# Nanobody variants against a HEPN domain-containing protein

The target is a HEPN domain-containing protein from the Patescibacteria group.

Target sequence: MEEYKLWLKKTREDLRWTKHNLEVKEYSGTCFSAQQAVEKSLKAYLLFKGKSLRKTHDVIALLKDCIEVDDSFEELEDMIEVLFPYYATTRYPFGDELFTFSKMRAKKAYSAASKIVKFVEEKI

Starting nanobody, numbered sequentially along the chain: QLQLVESGGGLVQAGGSMRLSCAASRNVFYYIMGWHRQAPGKQRELVAKIIGDLTGYADSVKGRFTISRDNTKNTVYLQMNSLKVEDTAVYYCAAYNVRTGETYWGQGTQVTVSS

Here is the predicted structure of the unmutated complex.
């Protein structure tokens, strides 16, 4: 299986986890899995276009790389900014309190990830 | 290389309001920005934090304090309402680089709440 197809397989797995976490009210996990699905989808696109991958979780940087290949990816900027913090903020405490993730925020994360993955799949 | 400058501190009566500002010398989009405070004889404690539109607060200030940011001005704000004498402290702005773990601090601004 071509490498980009493996990344798309992992993308779809993370999106299923995102939906599952939302359904069971695991909102931090929803936000994390949403970010992960998007990260992997952008990596899949870059590999599909013959680009080398950065070792990064920074979806803003990955989106900039995609925009350099096809500027229609600029459409995704606002949704990427929703997801960008979720790798770090769901995994690590900062100060004496964890970040709190609401149902509304988790729903927005799932919606954004779903739209981004669909957009990417249509470009591959 | 990142510089943070706090302003807006001063004297206020209990029950009053005050807004602190933290101006950053560079774009801090990728940083967790935080307000910390240190009361006399106490350890420094996190009060509020923000990254993007995601916020967090210490229990002692929930419902009274609001952190916000203006990305066009590289500035973070702390709106402090219903102030109490126990809120008296030096307030510090901090920036945490989530990729490197580095922390940058401002010089602090004194907030004094009189009864």
């Amino acid at each position: 299986m071509e490498e980009y197809k493996l990344w798309l397989k992992k993308t779809r797995e993370d999106l299923r986890w995102t939906k599952h976490n939302l359904e069971v009210k695991e909102y931090s996990g929803t936000c994390f899995s949403a970010q992960q699905a998007v990260e992997k989808s952008l990596k899949a696109y870059l590999l599909f276009k013959g680009k080398s991958l950065r070792k990064t979780h920074d979806v803003i940087a990955l989106l900039k790389d995609c925009i350099e290949v096809d500027d229609s990816f600029e459409e995704l900027e606002d949704m990427i900014e929703v997801l960008f913090p979720y790798y770090a903020t769901t995994r690590y405490p900062f100060g004496d309190e964890l970040f709190t993730f609401s149902k509304m925020r988790a729903k927005k994360a799932y919606s954004a990830a779903s739209k981004i993955v669909k957009f990417v799949e249509e470009k591959i | 290389q990142l510089q943070l400058v706090e302003s807006g501190g001063g004297l206020v009566q209990a029950g009053g309001s005050m807004r602190l500002s933290c101006a950053a010398s560079r774009n801090v989009f990728y940083y967790i920005m935080g307000w910390h405070r240190q009361a006399p004889g106490k350890q420094r404690e996190l009060v509020a934090k923000i990254i993007g539109d995601l916020t967090g607060y210490a229990d002692s200030v929930k419902g009274r304090f609001t952190i916000s940011r203006d990305n066009t001005k590289n500035t973070v704000y702390l709106q402090m309402n219903s102030l109490k004498v126990e809120d008296t402290a030096v307030y510090y702005c901090a920036a945490y680089n989530v990729r490197t773990g580095e922390t940058y601090w401002g010089q602090g601004t004194q907030v004094t709440v009189s009864s």

All structures here are predicted, and the binding outcomes are computed from them rather than measured.

## Y57A and Y96F

Predicted binding of the target improves after Y57A and Y96F. In the binder's CDR3, Tyr96 has no consistent partner, whereas the more hydrophobic Phe96 lies against target Tyr92 and Phe94. In CDR2, residue 57 only grazes target Glu97 in either form, though nearby binder Thr55 gains a backbone hydrogen bond with target Thr100. Neither replacement can be credited alone, and both enter the working design, the best so far.

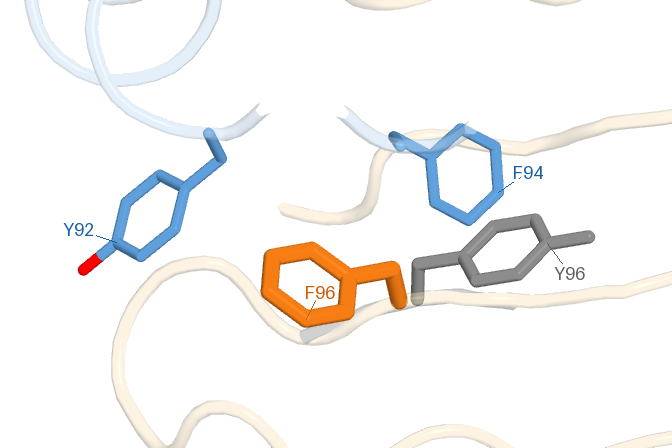
Y96F beside target Tyr92 and Phe94, with the old side chain in gray, the new one in orange and target residues in blue. Each close-up shows one of several predicted models, with close polar atoms joined by dashes; the discussion ignores those that don't recur across predictions.

## K49L

The K49L variant is predicted to bind the target better. Binder Lys49, in CDR2, hydrogen-bonds to the backbone of target Phe94 and Glu97 and touches Phe94 and Phe99. Leu49 gives up those bonds and sits against target Tyr92 and Phe99, while binder Phe96 trades target Phe94 for Arg91 and Pro93. This aromatic patch probably suits a hydrocarbon side chain better than a partly buried charge. K49L is carried forward.

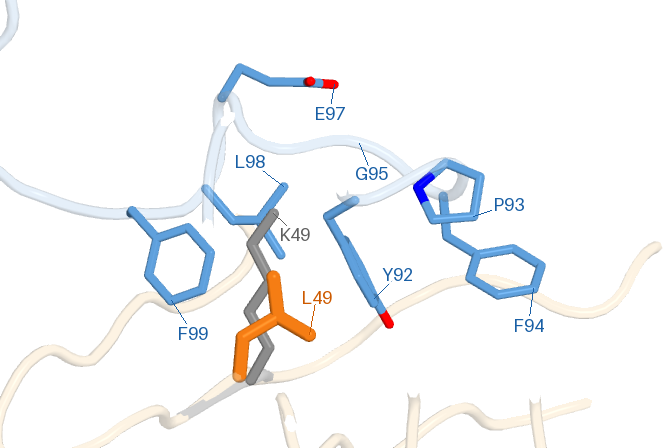
K49L among target residues including Tyr92, Phe94, Glu97 and Phe99.

## L49I and I51Y

The expected effect of L49I and I51Y on affinity is strongly detrimental. Both binder positions keep their partners: target Tyr92 and Phe99 for residue 49, and target Phe84, Pro85 and Phe99 for residue 51. The contacts therefore do not explain the loss, although altered branching or the bulkier tyrosine may fit poorly. Neither replacement is kept.

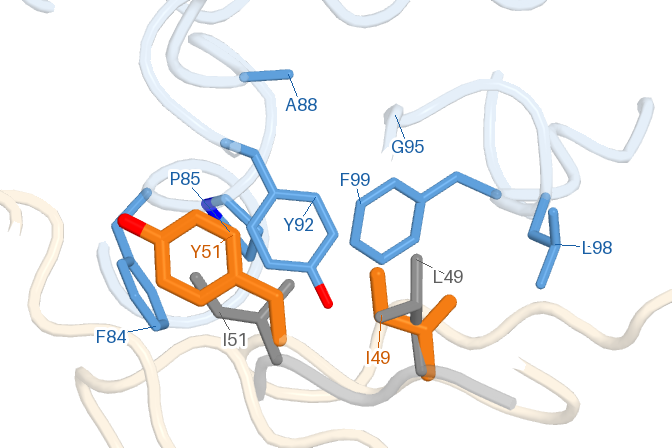
L49I and I51Y with target Phe84, Pro85, Tyr92 and Phe99.

## L54M and A57M

L54M and A57M likely make the nanobody a looser binder than the working design. Binder Met54 retains leucine's contacts with target Pro85, Tyr86, Phe99, Phe101 and Arg105 and adds Thr89, while Met57, like alanine, only brushes target Leu98. However, binder Thr55 loses its backbone bond to target Thr100, and binder His36 and Phe96 part from target Phe94 and Arg91, respectively. A longer side chain may displace CDR2, but the two effects cannot be separated. Both replacements are dropped.

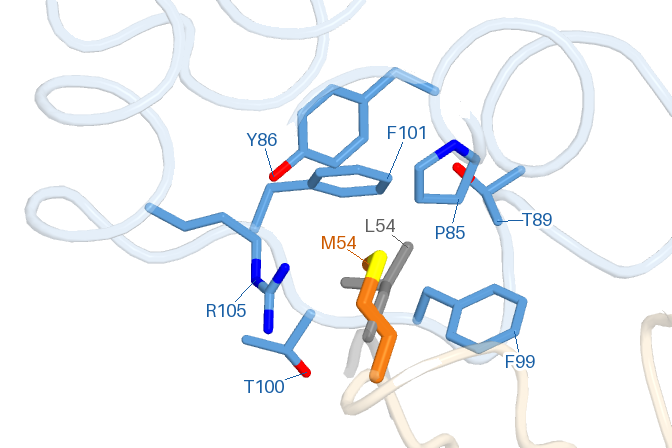
L54M amid target Pro85, Tyr86, Thr89, Phe99, Phe101 and Arg105.

## G52V

Once G52V is made, the modelled interaction stays about as strong as in the working design. Binder Gly52 scarcely reaches target Phe84, whereas Val52 rests on the target helix at Glu81 and Pro85. Binder Phe29 shifts from target Phe84 to Glu81, and binder Val98 picks up Phe84. These exchanges appear to balance, and the working design keeps glycine.

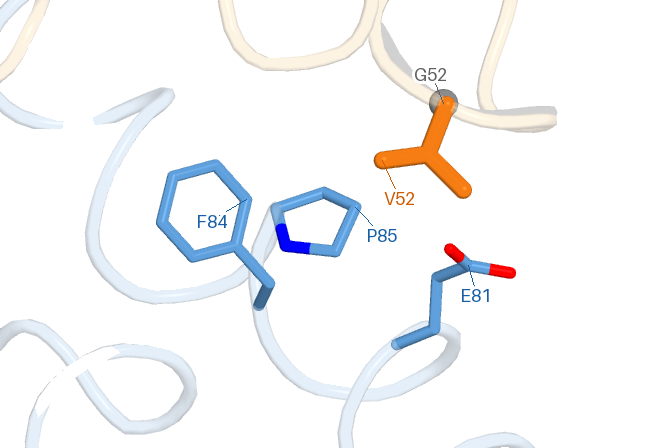
G52V next to target Glu81, Phe84 and Pro85.

## A57W, V98I and T103W

Computed binding deteriorates after A57W, V98I and T103W. Binder Trp57 forms a backbone hydrogen bond with target Leu98, Ile98 keeps target Ala88 while exchanging Arg91 for Phe84, and Trp103 meets target Phe94 as threonine does. Among other shifts, binder Ile32 and Leu49 both lose target Tyr92. The added bulk may disturb packing around that ring, though no single replacement can be blamed. None is retained.

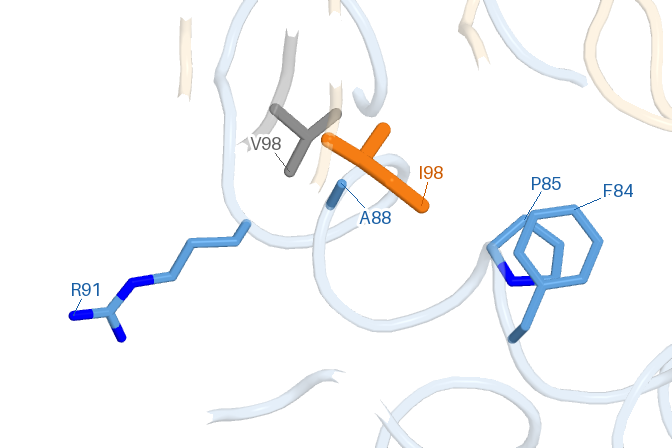
V98I facing target Phe84, Pro85, Ala88 and Arg91.

## Y31D

The Y31D variant is expected to bind the target about as well as the working design. Neither tyrosine nor aspartate at this CDR1 position makes a lasting contact with the target, which probably explains why so different a side chain is tolerated. The binder keeps Tyr31.

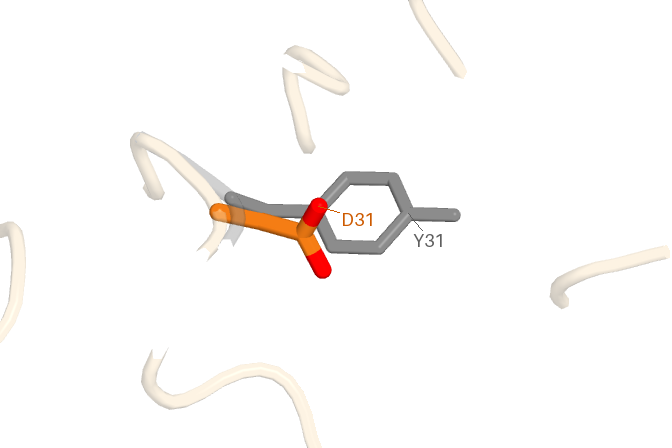
Y31D, with no target residue near enough to be drawn.

## G56P

The predicted effect of G56P on affinity is severely detrimental. Binder Gly56 skims target Leu98, Phe99 and Thr100, and Pro56 meets Leu98 and Phe99 more closely. Contacts rearrange elsewhere, with binder Leu54 losing target Tyr86 and Phe101. Proline adds bulk and restricts the backbone, either of which could unseat this stretch of CDR2. Gly56 stays.

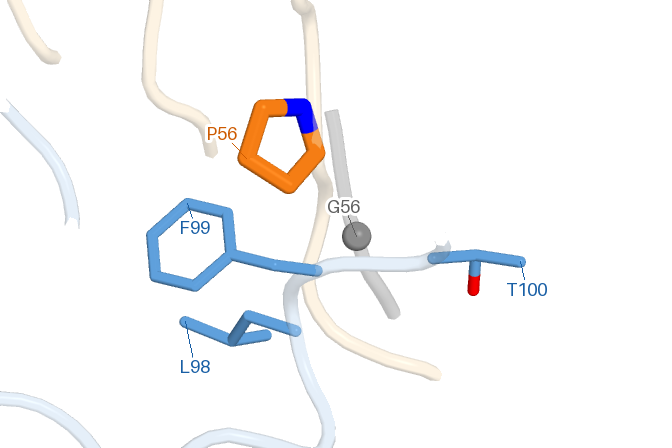
G56P alongside target Leu98, Phe99 and Thr100.

## G52K and D53M

G52K and D53M are predicted to make the nanobody a much looser binder. Binder Lys52 gains a salt bridge to target Glu81, a hydrogen bond to its backbone and contact with Pro85. Binder Met53 keeps the backbone hydrogen bond to target Arg105 but lacks the salt bridge that Asp53 makes. Losing that charge pair is a plausible cause, although lysine may also fit poorly. The pair is not adopted.

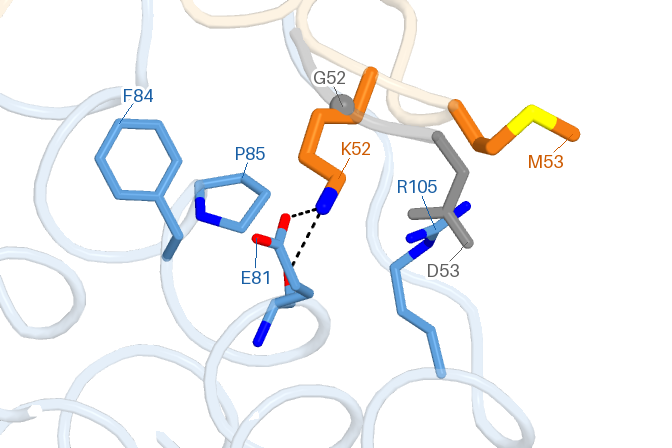
G52K and D53M with target Glu81, Phe84, Pro85 and Arg105.

## A57Y and F96V

Once A57Y and F96V are made, the modelled interaction is undermined. Binder Tyr57 adds a backbone hydrogen bond with target Leu98. Binder Val96, however, reaches only target Tyr92, where Phe96 spans Arg91, Tyr92 and Pro93. The missing ring seems the likelier cause, though it is not tested alone. The working design is unchanged.

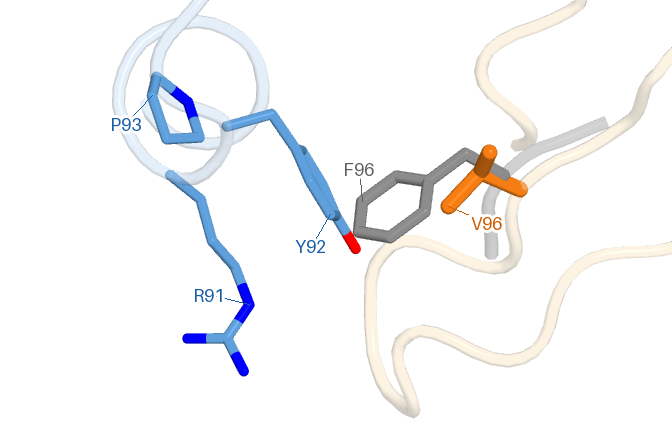
F96V opposite target Arg91, Tyr92 and Pro93.

## L54F and G56R

Predicted binding deteriorates sharply after L54F and G56R. In the working design, binder Leu54 occupies a largely hydrophobic pocket and Gly56 lies beside target Leu98, Phe99 and Thr100. The variant cannot be placed reliably on the target, so crowding by the larger side chains is only a guess. Both replacements are discarded.

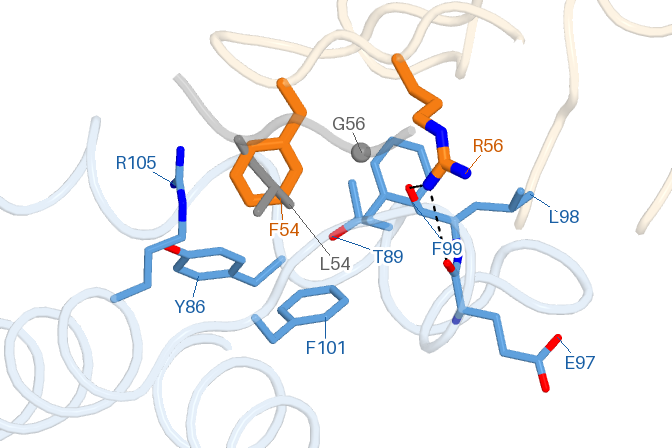
L54F and G56R with target residues including Tyr86, Leu98, Phe99 and Phe101.

## L54F

The variant with L54F alone is computed to bind the target far worse. Binder Phe54 keeps all of leucine's partners and adds target Thr89 and Thr100. Yet the backbone bond between binder Thr55 and target Thr100 disappears, as it does in the Met54 variant, and binder His36 and Phe96 lose target Phe94 and Pro93, respectively. The ring seems too large for the pocket, gaining contacts at its neighbours' expense. Leu54 stays.

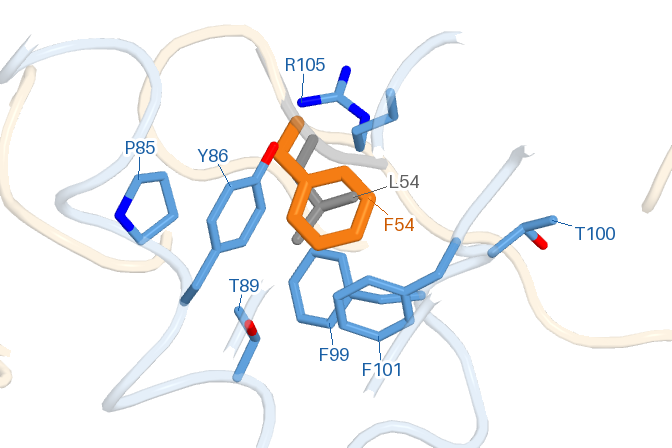
L54F surrounded by target Pro85, Tyr86, Thr89, Phe99, Thr100, Phe101 and Arg105.

## F29L, G52V and A57Y

The expected effect of F29L, G52V and A57Y on affinity is beneficial. Binder Leu29 gives up phenylalanine's contact with target Phe84 and only grazes Glu81, while binder Val98 takes up Phe84. Binder Val52 covers target Glu81 and Pro85, and binder Tyr57 forms the backbone bond with target Leu98 that Ala57 lacks. Since G52V alone is neutral, the gain presumably involves the other replacements or the combination. All three join the working design.

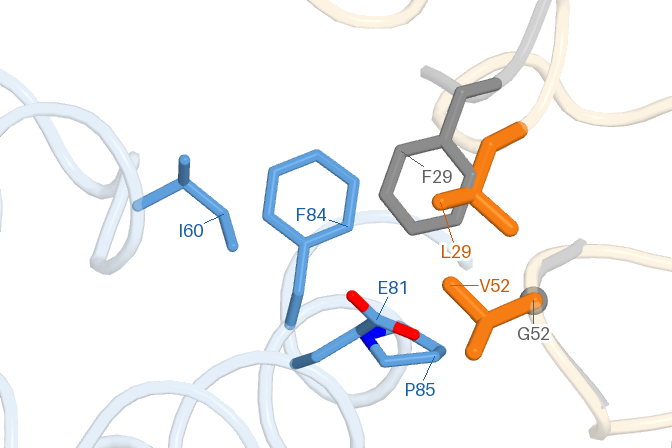
F29L and G52V near target Ile60, Glu81, Phe84 and Pro85.

## F96Y

F96Y likely leaves the binder neither tighter nor looser than the new working design. Binder Tyr96 keeps the ring's contacts with target Arg91, Tyr92 and Pro93 and adds a hydrogen bond to the Arg91 backbone. That bond may only repay the cost of removing water from the hydroxyl. Phe96 is retained.

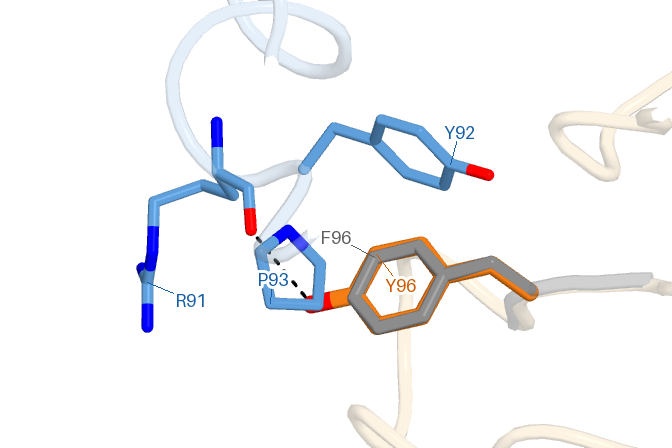
F96Y against target Arg91, Tyr92 and Pro93.

## G56M

Once G56M is made, the predicted interaction is greatly undermined. Binder Met56 leans on target Phe99, which glycine only skims. Meanwhile binder Ile51 loses that same ring, Leu54 loses target Tyr86, and Thr55 loses its backbone bond with target Thr100. The side chain probably wedges CDR2 away from the target loop, and it is not kept.

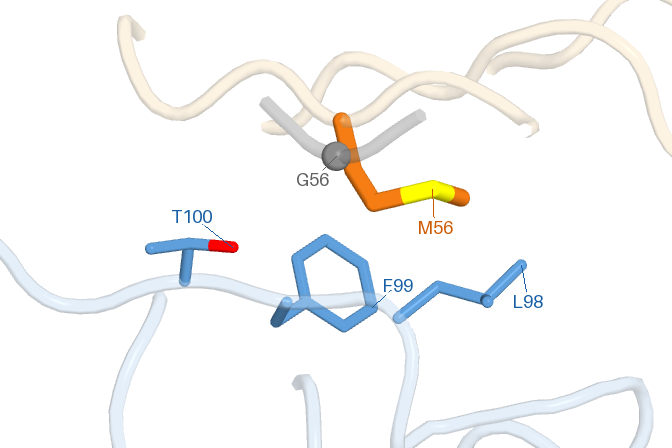
G56M beside target Leu98, Phe99 and Thr100.

## G56V

Modelled binding deteriorates after G56V. Binder Val56 settles against target Phe99, but the backbone bonds from binder Thr55 and Tyr57 to target Thr100 and Leu98 are lost, and binder Leu54 again leaves target Tyr86. New contacts by binder Ile51 and Val98 do not make up for this. Every variant at position 56 fares worse, suggesting there is little room for a side chain. Glycine remains.

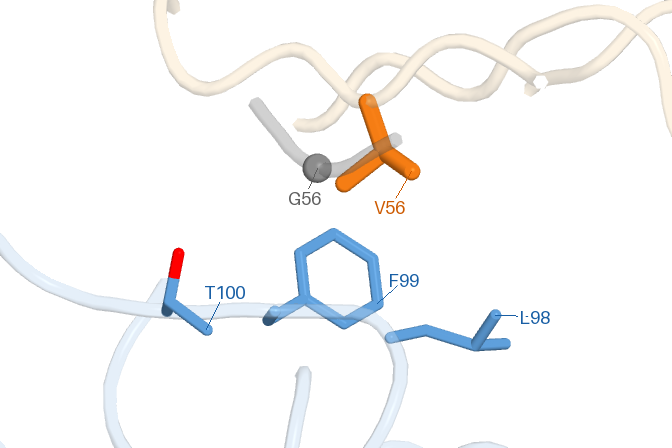
G56V next to target Leu98, Phe99 and Thr100.

## The resulting design

The best design overall is the variant made with F29L, G52V and A57Y. It differs from the start by F29L, K49L, G52V and Y96F, since position 57 is back to tyrosine. It is predicted to bind far better than the starting nanobody, and its interface is modelled with confidence.

Final sequence: QLQLVESGGGLVQAGGSMRLSCAASRNVLYYIMGWHRQAPGKQRELVALIIVDLTGYADSVKGRFTISRDNTKNTVYLQMNSLKVEDTAVYYCAAFNVRTGETYWGQGTQVTVSS

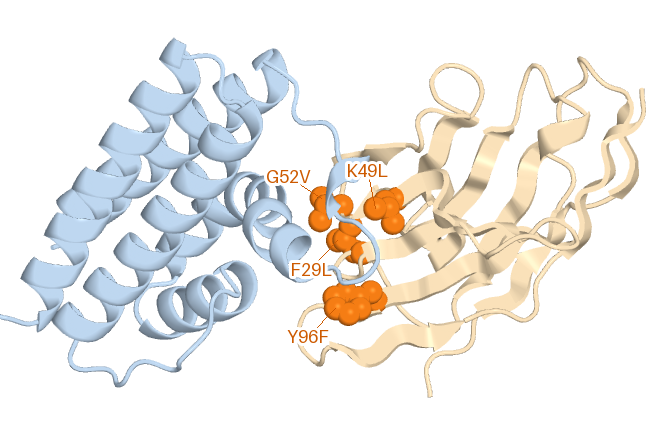
The final complex, with the target in pale blue, the binder in pale orange and side chains that differ from the start as orange spheres.

## What this target wants from a binder

The predictions favor a closely fitting CDR2 with medium-sized aliphatic side chains. Binder Leu49 meets target Tyr92 and Phe99, Ile51 meets target Phe84, Pro85 and Phe99, and Leu54 fills the target pocket formed by Pro85, Tyr86, Phe99, Phe101 and Arg105. Glycine at binder position 56 appears to let the flanking Thr55 and Tyr57 pair with the target backbone at Thr100 and Leu98.

Around this core, the models favor an aromatic ring at binder position 96, either phenylalanine or tyrosine, across target Arg91 to Pro93. Binder Tyr30, Val52 and Val98 cover the target helix from Glu81 to Ala88, with Val52 favored in company with Leu29 and Tyr57. Salt bridges join binder Asp53 to target Arg105 and binder Arg99 to target Asp58, though the latter is never varied. Binder position 31 accepts either tyrosine or aspartate.

The predictions argue against a lysine at binder position 49, a bulkier residue at 54 and replacing Gly56. Combined replacements also suggest, less directly, avoiding a large ring at 51, loss of the acid at 53 and a small side chain at 96. Extra side-chain contact repeatedly fails to improve predicted binding when it costs CDR2 its backbone pairing with the target.